# Tuning a minibinder against a bacterial thioredoxin domain

The site on this bacterial thioredoxin domain-containing protein posed a mixed chemical problem. Its loops and helices carried aromatic rings interspersed with acidic and basic side chains, so a binder had to cover greasy surface without stripping water from charges it could not pair.

Target sequence: MSAEIGSPAPEFTLRAIDGESVSLEALRGRKTLVVFIPFPFTDTCEGELCAIRDRLSELDRLDANVVVITTDTVFSNREWSTKNGFGFPVLSDFWPHGAVTAAFGTFDEKVGVANRSTYVLDAGGVVREIVATESRKIPREFDAYVAALAAIG

Starting binder, 65 residues in three helices: DYEIFQRYLVEFEPILRRIRASSSRREIRRLYRELLRLAYRYRADYLRAQGRDEDVEELEREFLQ

Computed backbone of the complex, before any changes:
Amino acid sequence: MSAEIGSPAPEFTLRAIDGESVSLEALRGRKTLVVFIPFPFTDTCEGELCAIRDRLSELDRLDANVVVITTDTVFSNREWSTKNGFGFPVLSDFWPHGAVTAAFGTFDEKVGVANRSTYVLDAGGVVREIVATESRKIPREFDAYVAALAAIG
Amino acid sequence: DYEIFQRYLVEFEPILRRIRASSSRREIRRLYRELLRLAYRYRADYLRAQGRDEDVEELEREFLQ
């Protein structure tokens, strides 16, 4: 029903800002951070992604992919990503609206956006950790990603 | 459905062009809020079509004011 620790992550194929599709299948073989973003262009979300951008080499050393998923259009994602120089895929879950986000269990159906959750996947695409905050006002911490990825090995 | 796609082509693109052209953080946030209001108007229409008027009322109170 939803993504749980110990279960395979839901499959997805979503459009990145360059128009190319990114699938979970293509990410297998490395650990993956699947980072859900409620609102592009906001201080909290930009702070989180800028931290990932600025420390991407740490994630590479832990043999991890990063993909970001929003429920905004690919066009909104493109403007946001290019203005901030993000070096990782930002994928659109706009149509059908929030379908992948809901399959993960992190879709706020009333508001129509993702909650602030990151799913940490092993190389086989199995959920090993969920890094989340209790409120969309509280940012996720980069060091939690490092800890979770290191724990996988 | 197709209605969402048509709204995107007509209503969203002009705002995205203004965001692309702007170097002002304050202006970009205001413009993104306009995009959000459009998306949530569509969300409200979707919820009404599902007979979920209580959810529409909550959504409008939070995001379309």

Each design was compared with the best so far, called the reference. All structures and outcomes were computed rather than measured, with each effect judged by comparing the predicted interfaces.

## 1. Arg29→Trp and Arg52→Tyr

Swapping Arg29→Trp and Arg52→Tyr gave a design that ranked worse than the start. The arginines had formed salt bridges with target Asp43 and Glu109, respectively, and the variant could not be placed reliably. Neutral rings cannot replace those charge pairs, a plausible cause, though neither swap was tested alone.

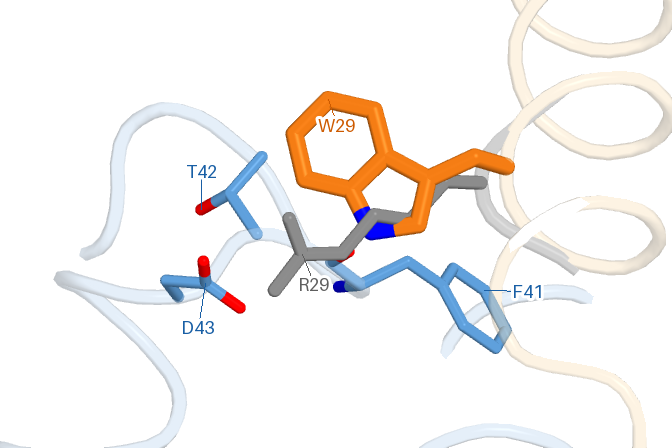
Arg29→Trp near target Phe41, Thr42 and Asp43, with the old side chain gray, the new one orange and target residues blue. Dashes in these pictures mark polar contacts in a single prediction; the text counts only contacts that most of the models share.

## 2. Ile28→Val

Ile28→Val ranked about the same and was not kept. In helix 2, both side chains rested against target Phe41 and Lys83, so the missing methyl group seemed dispensable. Binder Arg25 also gained a salt bridge to target Asp43, without evident benefit.

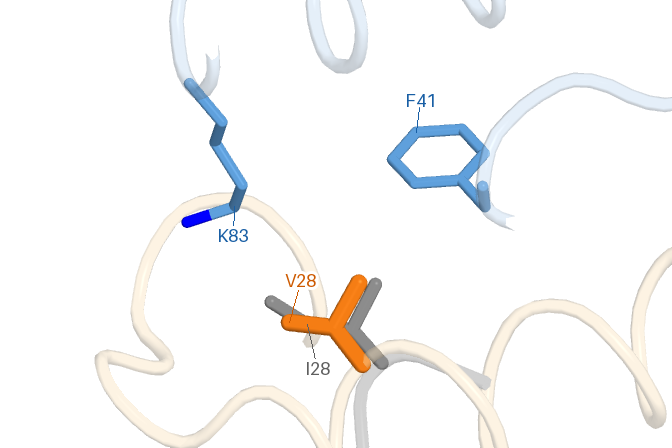
Ile28→Val beside target Phe41 and Lys83.

## 3. Ile19→Gly

With Ile19→Gly, the design came out far behind in the prediction. The isoleucine in helix 1 had covered target Phe41 and made a backbone hydrogen bond with target Lys83, whereas the variant had no dependable binding pose. Glycine removes the hydrophobic side chain and tends to loosen helices, and either effect could have mattered.

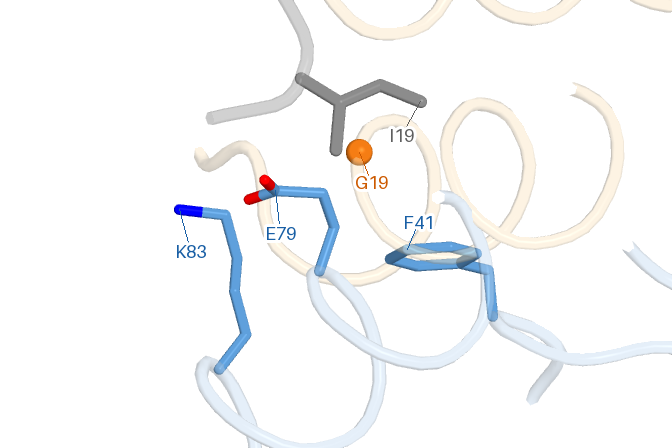
Ile19→Gly, overlaid on the earlier pose, with target Phe41, Glu79 and Lys83.

## 4. Leu35→Ala

Leu35→Ala ranked better and became the reference. The leucine in helix 2 had only grazed target Ser76, and alanine made no lasting contact. Binder Leu47 now met target Lys110, binder Arg43 traded its salt bridge with target Glu109 for packing, and binder Leu16 left target Ser76. A smaller side chain may have let the helices settle differently.

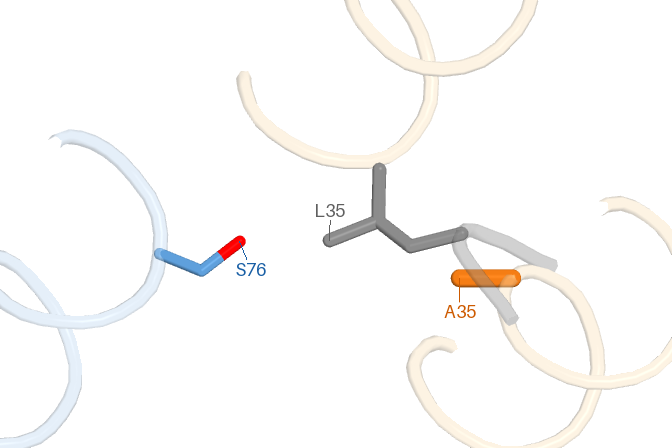
Leu35→Ala near target Ser76.

## 5. Arg43→Lys

The design carrying Arg43→Lys ranked far worse. From helix 2, arginine had hydrogen-bonded to the backbone of target Glu109 and lain against that residue, Val111 and Gly112. With lysine, the binder's placement was uncertain. Since the charge was preserved, this loop probably suited arginine's flat guanidinium group and its spread of hydrogen-bond donors.

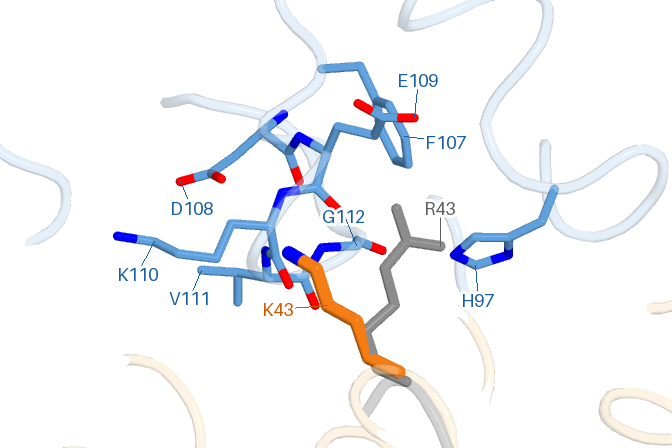
Arg43→Lys, overlaid on the earlier pose, with target His97 and the stretch from Phe107 to Gly112.

## 6. Tyr2→Arg and Asp45→Ile

Together, Tyr2→Arg and Asp45→Ile came out far ahead in the prediction, and both were carried forward. Binder position 2 touched target Trp95 before and after, while position 45 had no steady partner in either form. Elsewhere, binder Arg29 gained packing against target Phe41 and Thr42 and a hydrogen bond to the Phe41 backbone. A cation against the tryptophan ring or a steadier helix 2 might have helped, but the two swaps' shares were not separated.

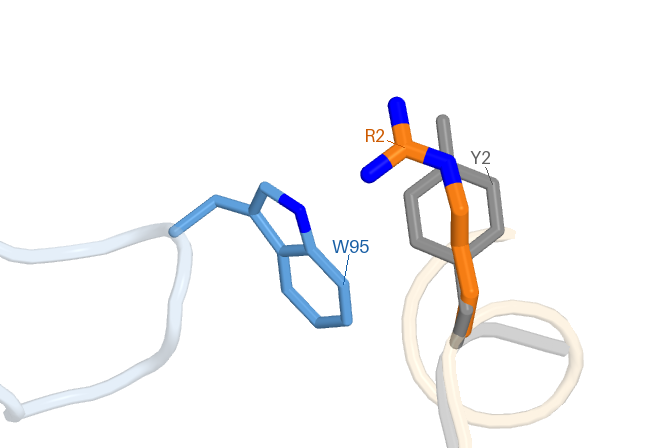
Tyr2→Arg beside target Trp95.

## 7. Tyr32→Met and Arg52→Asn

Tyr32→Met with Arg52→Asn ranked far worse. The tyrosine in helix 2 had spanned target Phe39, Pro40, Phe41 and Thr42, and the loop arginine had paired with target Glu109. No trustworthy pose emerged afterward. Losing the broad ring, the salt bridge or both could have been responsible.

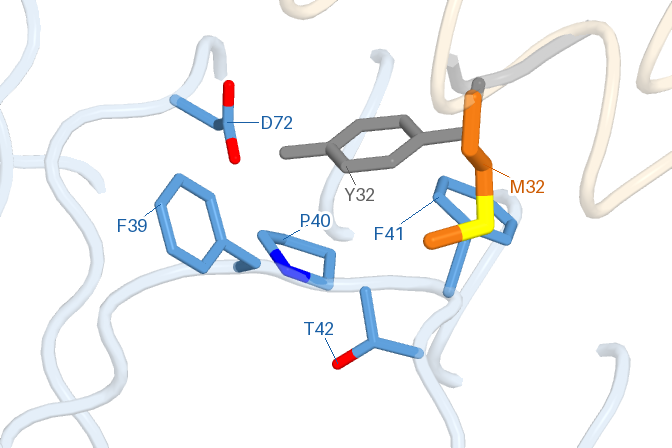
Tyr32→Met, overlaid on the earlier pose, with target Phe39 to Thr42 and Asp72.

## 8. Phe12→His

Phe12→His came out behind in the prediction, leaving the reference unchanged. Either ring in helix 1 merely brushed target Thr73 and Ser76, and binder Leu16 regained contact with that serine. These contacts did not explain the drop.

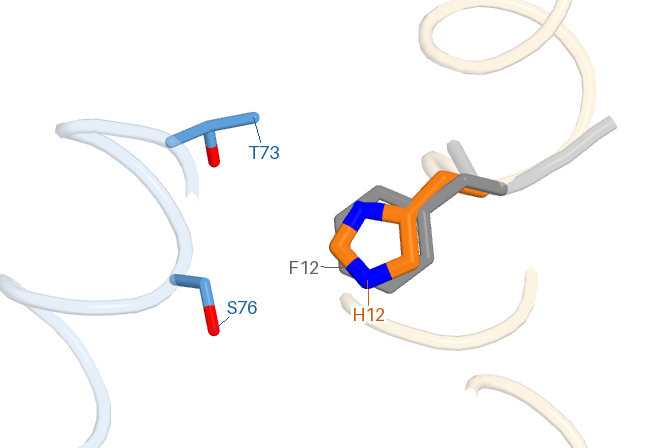
Phe12→His near target Thr73 and Ser76.

## 9. Phe5→Tyr

Phe5→Tyr finished about level with the reference and was not adopted. Both rings, early in helix 1, sat against target Phe94, Trp95 and His97. This aromatic cluster apparently accommodated the added hydroxyl without rewarding it.

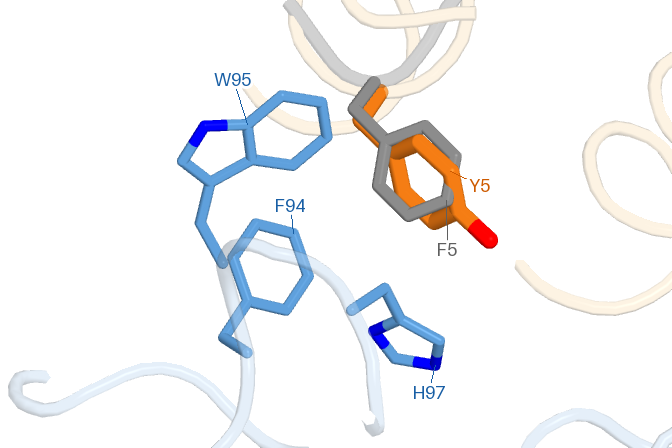
Phe5→Tyr with target Phe94, Trp95 and His97.

## 10. Phe5→Thr and Tyr32→Leu

Combining Phe5→Thr and Tyr32→Leu put the design far behind in the prediction. The first ring had engaged the target's Trp95 cluster and the second its Phe39 to Thr42 loop, and without them the binder found no convincing position. Smaller, nonaromatic side chains probably covered these patches poorly, although their separate costs were unknown.

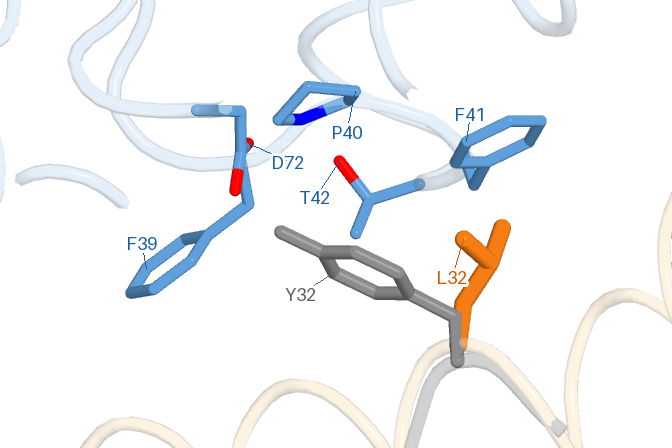
Tyr32→Leu, overlaid on the earlier pose, with target Phe39 to Thr42 and Asp72.

## 11. Tyr8→Gly

Tyr8→Gly ranked far worse. Tyrosine had leaned on target Phe94, while glycine held no stable contact. Binder Arg2 and Phe5 both lost target Trp95, and Phe5 also lost target Phe94. New contacts from binder Ile4, Leu9 and Phe12 did not compensate, suggesting that the tyrosine had helped align helix 1 with the aromatic cluster.

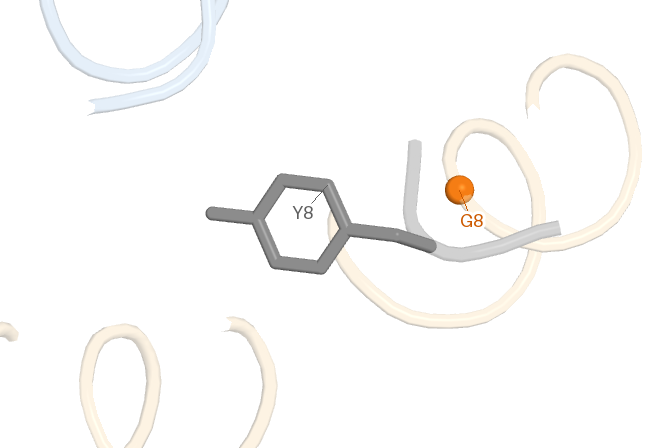
Tyr8→Gly, with the old binder overlaid on the new pose and no target residue near enough to draw.

## 12. Tyr32→Thr

On its own, Tyr32→Thr came out far behind in the prediction. The ring's packing along target Phe39 to Thr42 gave way to an unreliable pose. Threonine retains a hydroxyl but is short and less suited to helices, so it likely could not reach across this loop.

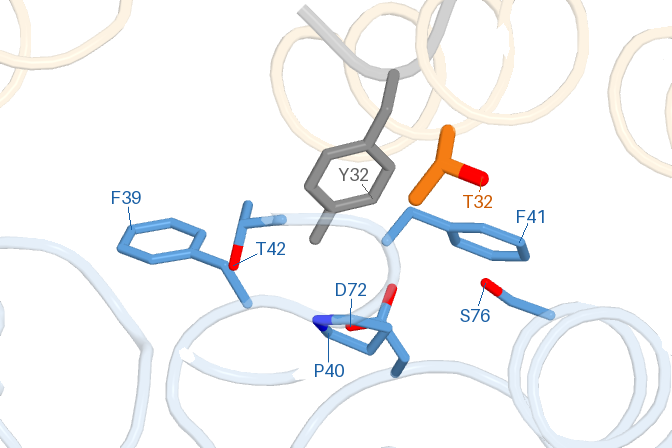
Tyr32→Thr with target Phe39 to Thr42, Asp72 and Ser76.

## 13. Leu59→Arg

After Leu59→Arg, the design ranked far worse. In helix 3, leucine had lightly touched target Lys110 and Val111, and arginine packed against the valine. Binder Glu62 reached target Phe39 and Arg136, but binder Arg29 lost target Phe41 and binder Leu9 lost target Phe94. A positive charge near the target's lysine may have shifted the binder unfavorably.

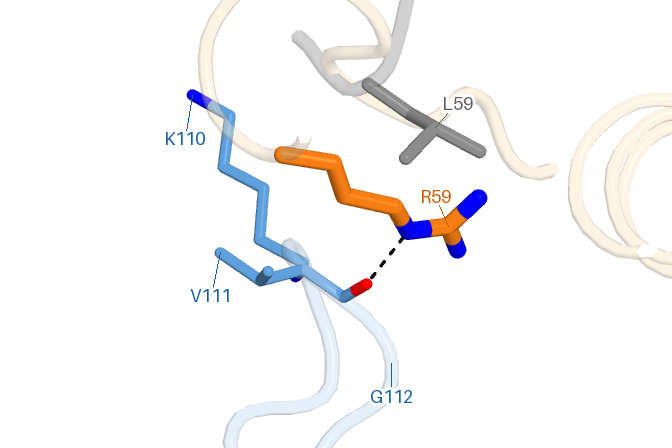
Leu59→Arg, with the old binder overlaid on the new pose, near target Lys110, Val111 and Gly112.

## 14. Tyr40→Ile and Val56→Ala

Tyr40→Ile with Val56→Ala ranked better, making a new reference. The isoleucine only skimmed target Val111, where tyrosine had packed, and binder position 56 had no regular contact before or after. In helix 3, binder Leu59 settled onto target Val111, binder Phe63 met target Phe39 and binder Glu62 formed a salt bridge with target Arg136, though binder Glu58 left target Lys110. Reduced bulk from either swap may have let that helix sit closer.

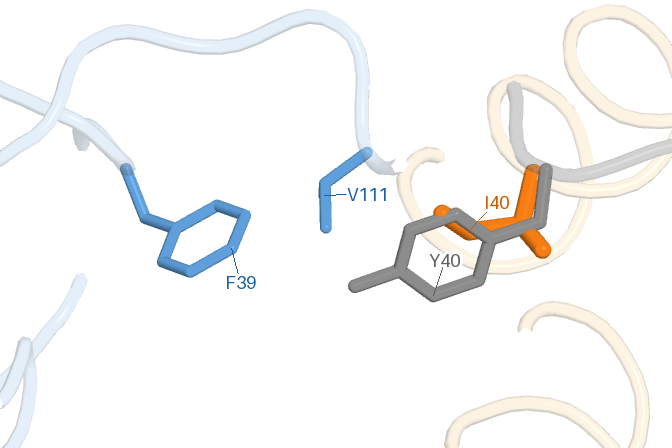
Tyr40→Ile near target Phe39 and Val111.

## 15. Ile19→Arg and Asp55→Tyr

The pair Ile19→Arg and Asp55→Tyr came out far behind in the prediction. Isoleucine had covered target Phe41 and aspartate had lain against target Lys110, but the variant's docking was uncertain. One swap put a positive charge into a hydrophobic contact near target Lys83, and the other removed a negative charge beside a lysine. Either could have hurt.

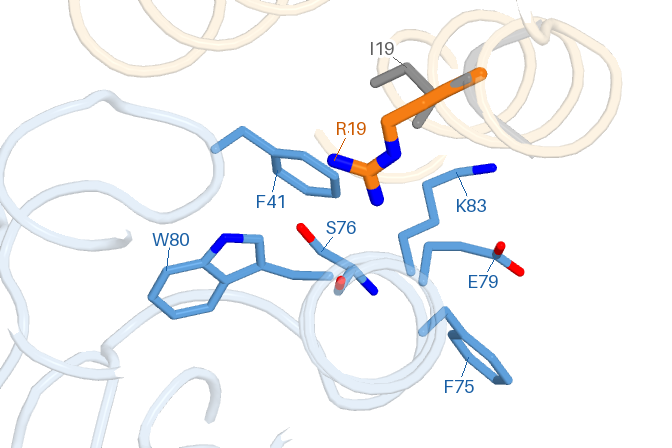
Ile19→Arg, overlaid on the earlier pose, with target residues including Phe41, Trp80 and Lys83.

## 16. Arg2→Phe

Arg2→Phe left the ranking essentially unchanged, so arginine stayed. Both side chains lay against target Trp95, and binder Glu58 regained contact with target Lys110. Tryptophan can partner either a cation or another ring, which may explain the tolerance.

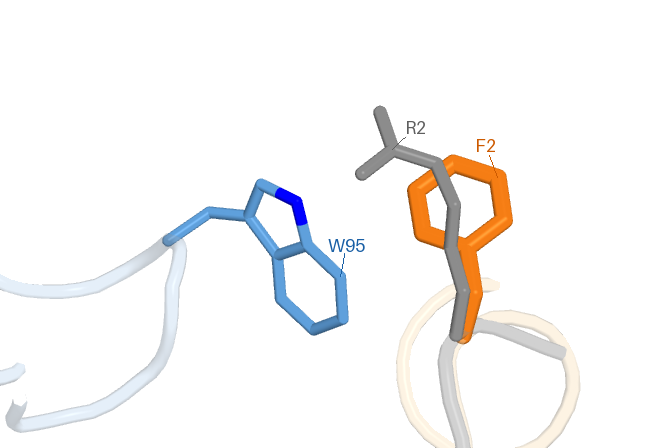
Arg2→Phe beside target Trp95.

## 17. Arg20→His and Leu47→Asp

With Arg20→His and Leu47→Asp, the design ranked far worse. Arginine had made a salt bridge with target Glu79 and a backbone hydrogen bond with target Lys83, while leucine had touched target Lys110. The new complex could not be modelled with confidence. Shorter, mostly neutral histidine probably paired poorly with the glutamate, and aspartate offered little hydrophobic surface, but neither effect was isolated.

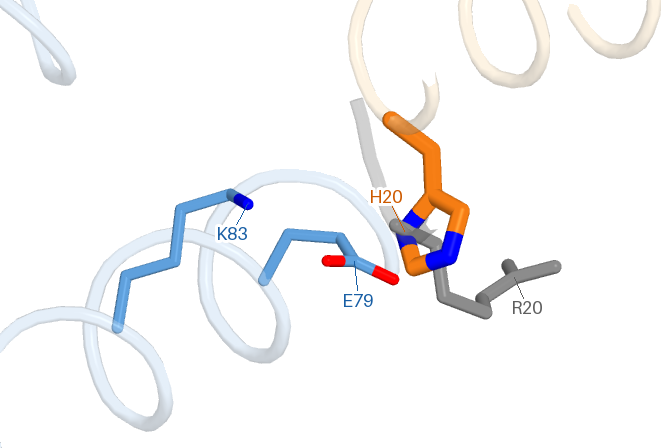
Arg20→His near target Glu79 and Lys83.

## 18. Arg20→Trp and Tyr32→Trp

Arg20→Trp and Tyr32→Trp together came out far behind in the prediction. Binder Trp20 still touched target Glu79 but made no salt bridge. Binder Trp32 kept target Phe41 yet exchanged the rest of that loop for target Ser76 and Glu79. Backbone hydrogen bonds from binder positions 19, 20 and 22 to target Lys83 also vanished, suggesting that one or both bulky rings had displaced this end of the binder.

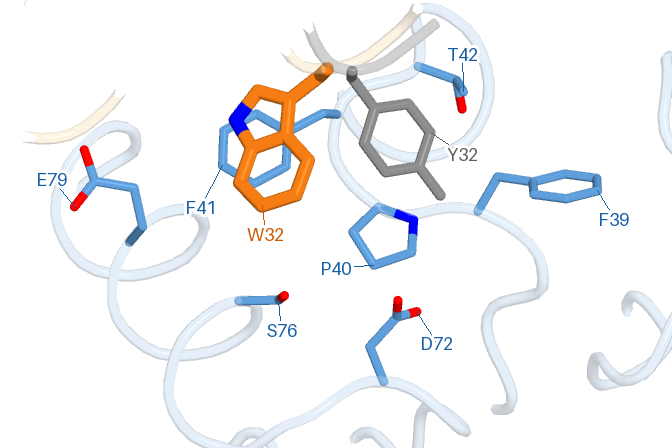
Tyr32→Trp with target Phe39 to Thr42, Asp72, Ser76 and Glu79.

## 19. Phe12→His

Made on the current reference, Phe12→His ranked better and was kept. Phenylalanine had rested on target Ser76, whereas histidine hydrogen-bonded to target Thr73 and packed against it and Phe75. Binder Tyr8 gained a hydrogen bond to target Asp72. These polar matches seemingly outweighed the losses, which included contacts from binder Ile28 and Arg29 to target Phe41. The same swap had ranked worse in design 8, before Tyr40→Ile and Val56→Ala, so its value appeared to depend on the surrounding sequence.

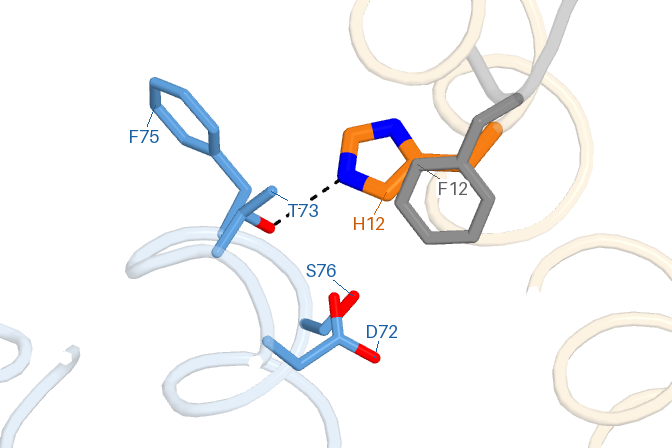
Phe12→His with target Asp72, Thr73, Phe75 and Ser76.

## What this target wants from a binder

Design 19 was the best overall, ranking far better than the start with a confidently predicted interface. It carried Tyr2→Arg, Phe12→His, Leu35→Ala, Tyr40→Ile, Asp45→Ile and Val56→Ala.

Final sequence: DREIFQRYLVEHEPILRRIRASSSRREIRRLYREALRLAIRYRAIYLRAQGRDEDAEELEREFLQ

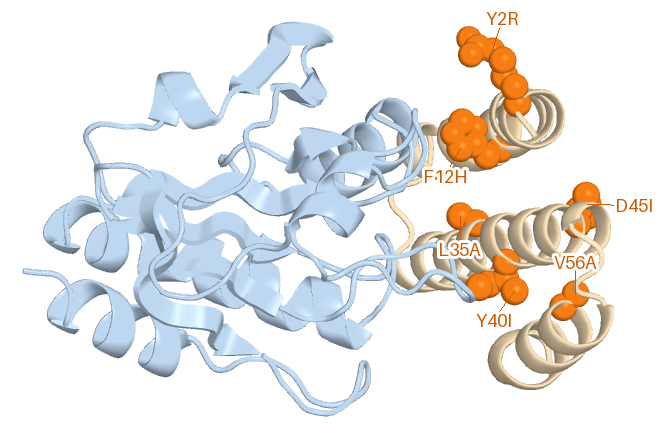
The final complex, with the target pale blue, the binder pale orange and side chains that differ from the start as orange spheres.

The predictions favored covering both aromatic patches. Binder Ile19 and Tyr32 supplied hydrophobic bulk and a broad ring at target Phe41, while binder Tyr8 and either Phe or Tyr at position 5 met the cluster around target Phe94. At the target's Glu109 to Gly112 loop, they favored binder Arg43 over lysine. Binder arginines 20, 29 and 52 paired with target acids, though they were only ever replaced in double swaps.

Around these anchors, the predictions preferred a small Ala35, Ile40 together with Ala56 and, in that setting, a hydrogen-bonding His12. Ile45 was favored in combination with Arg2, for which Phe served about equally well. They argued against glycine at binder positions 8 and 19, a short side chain at 32, arginine at 59, and paired tryptophans at 20 and 32.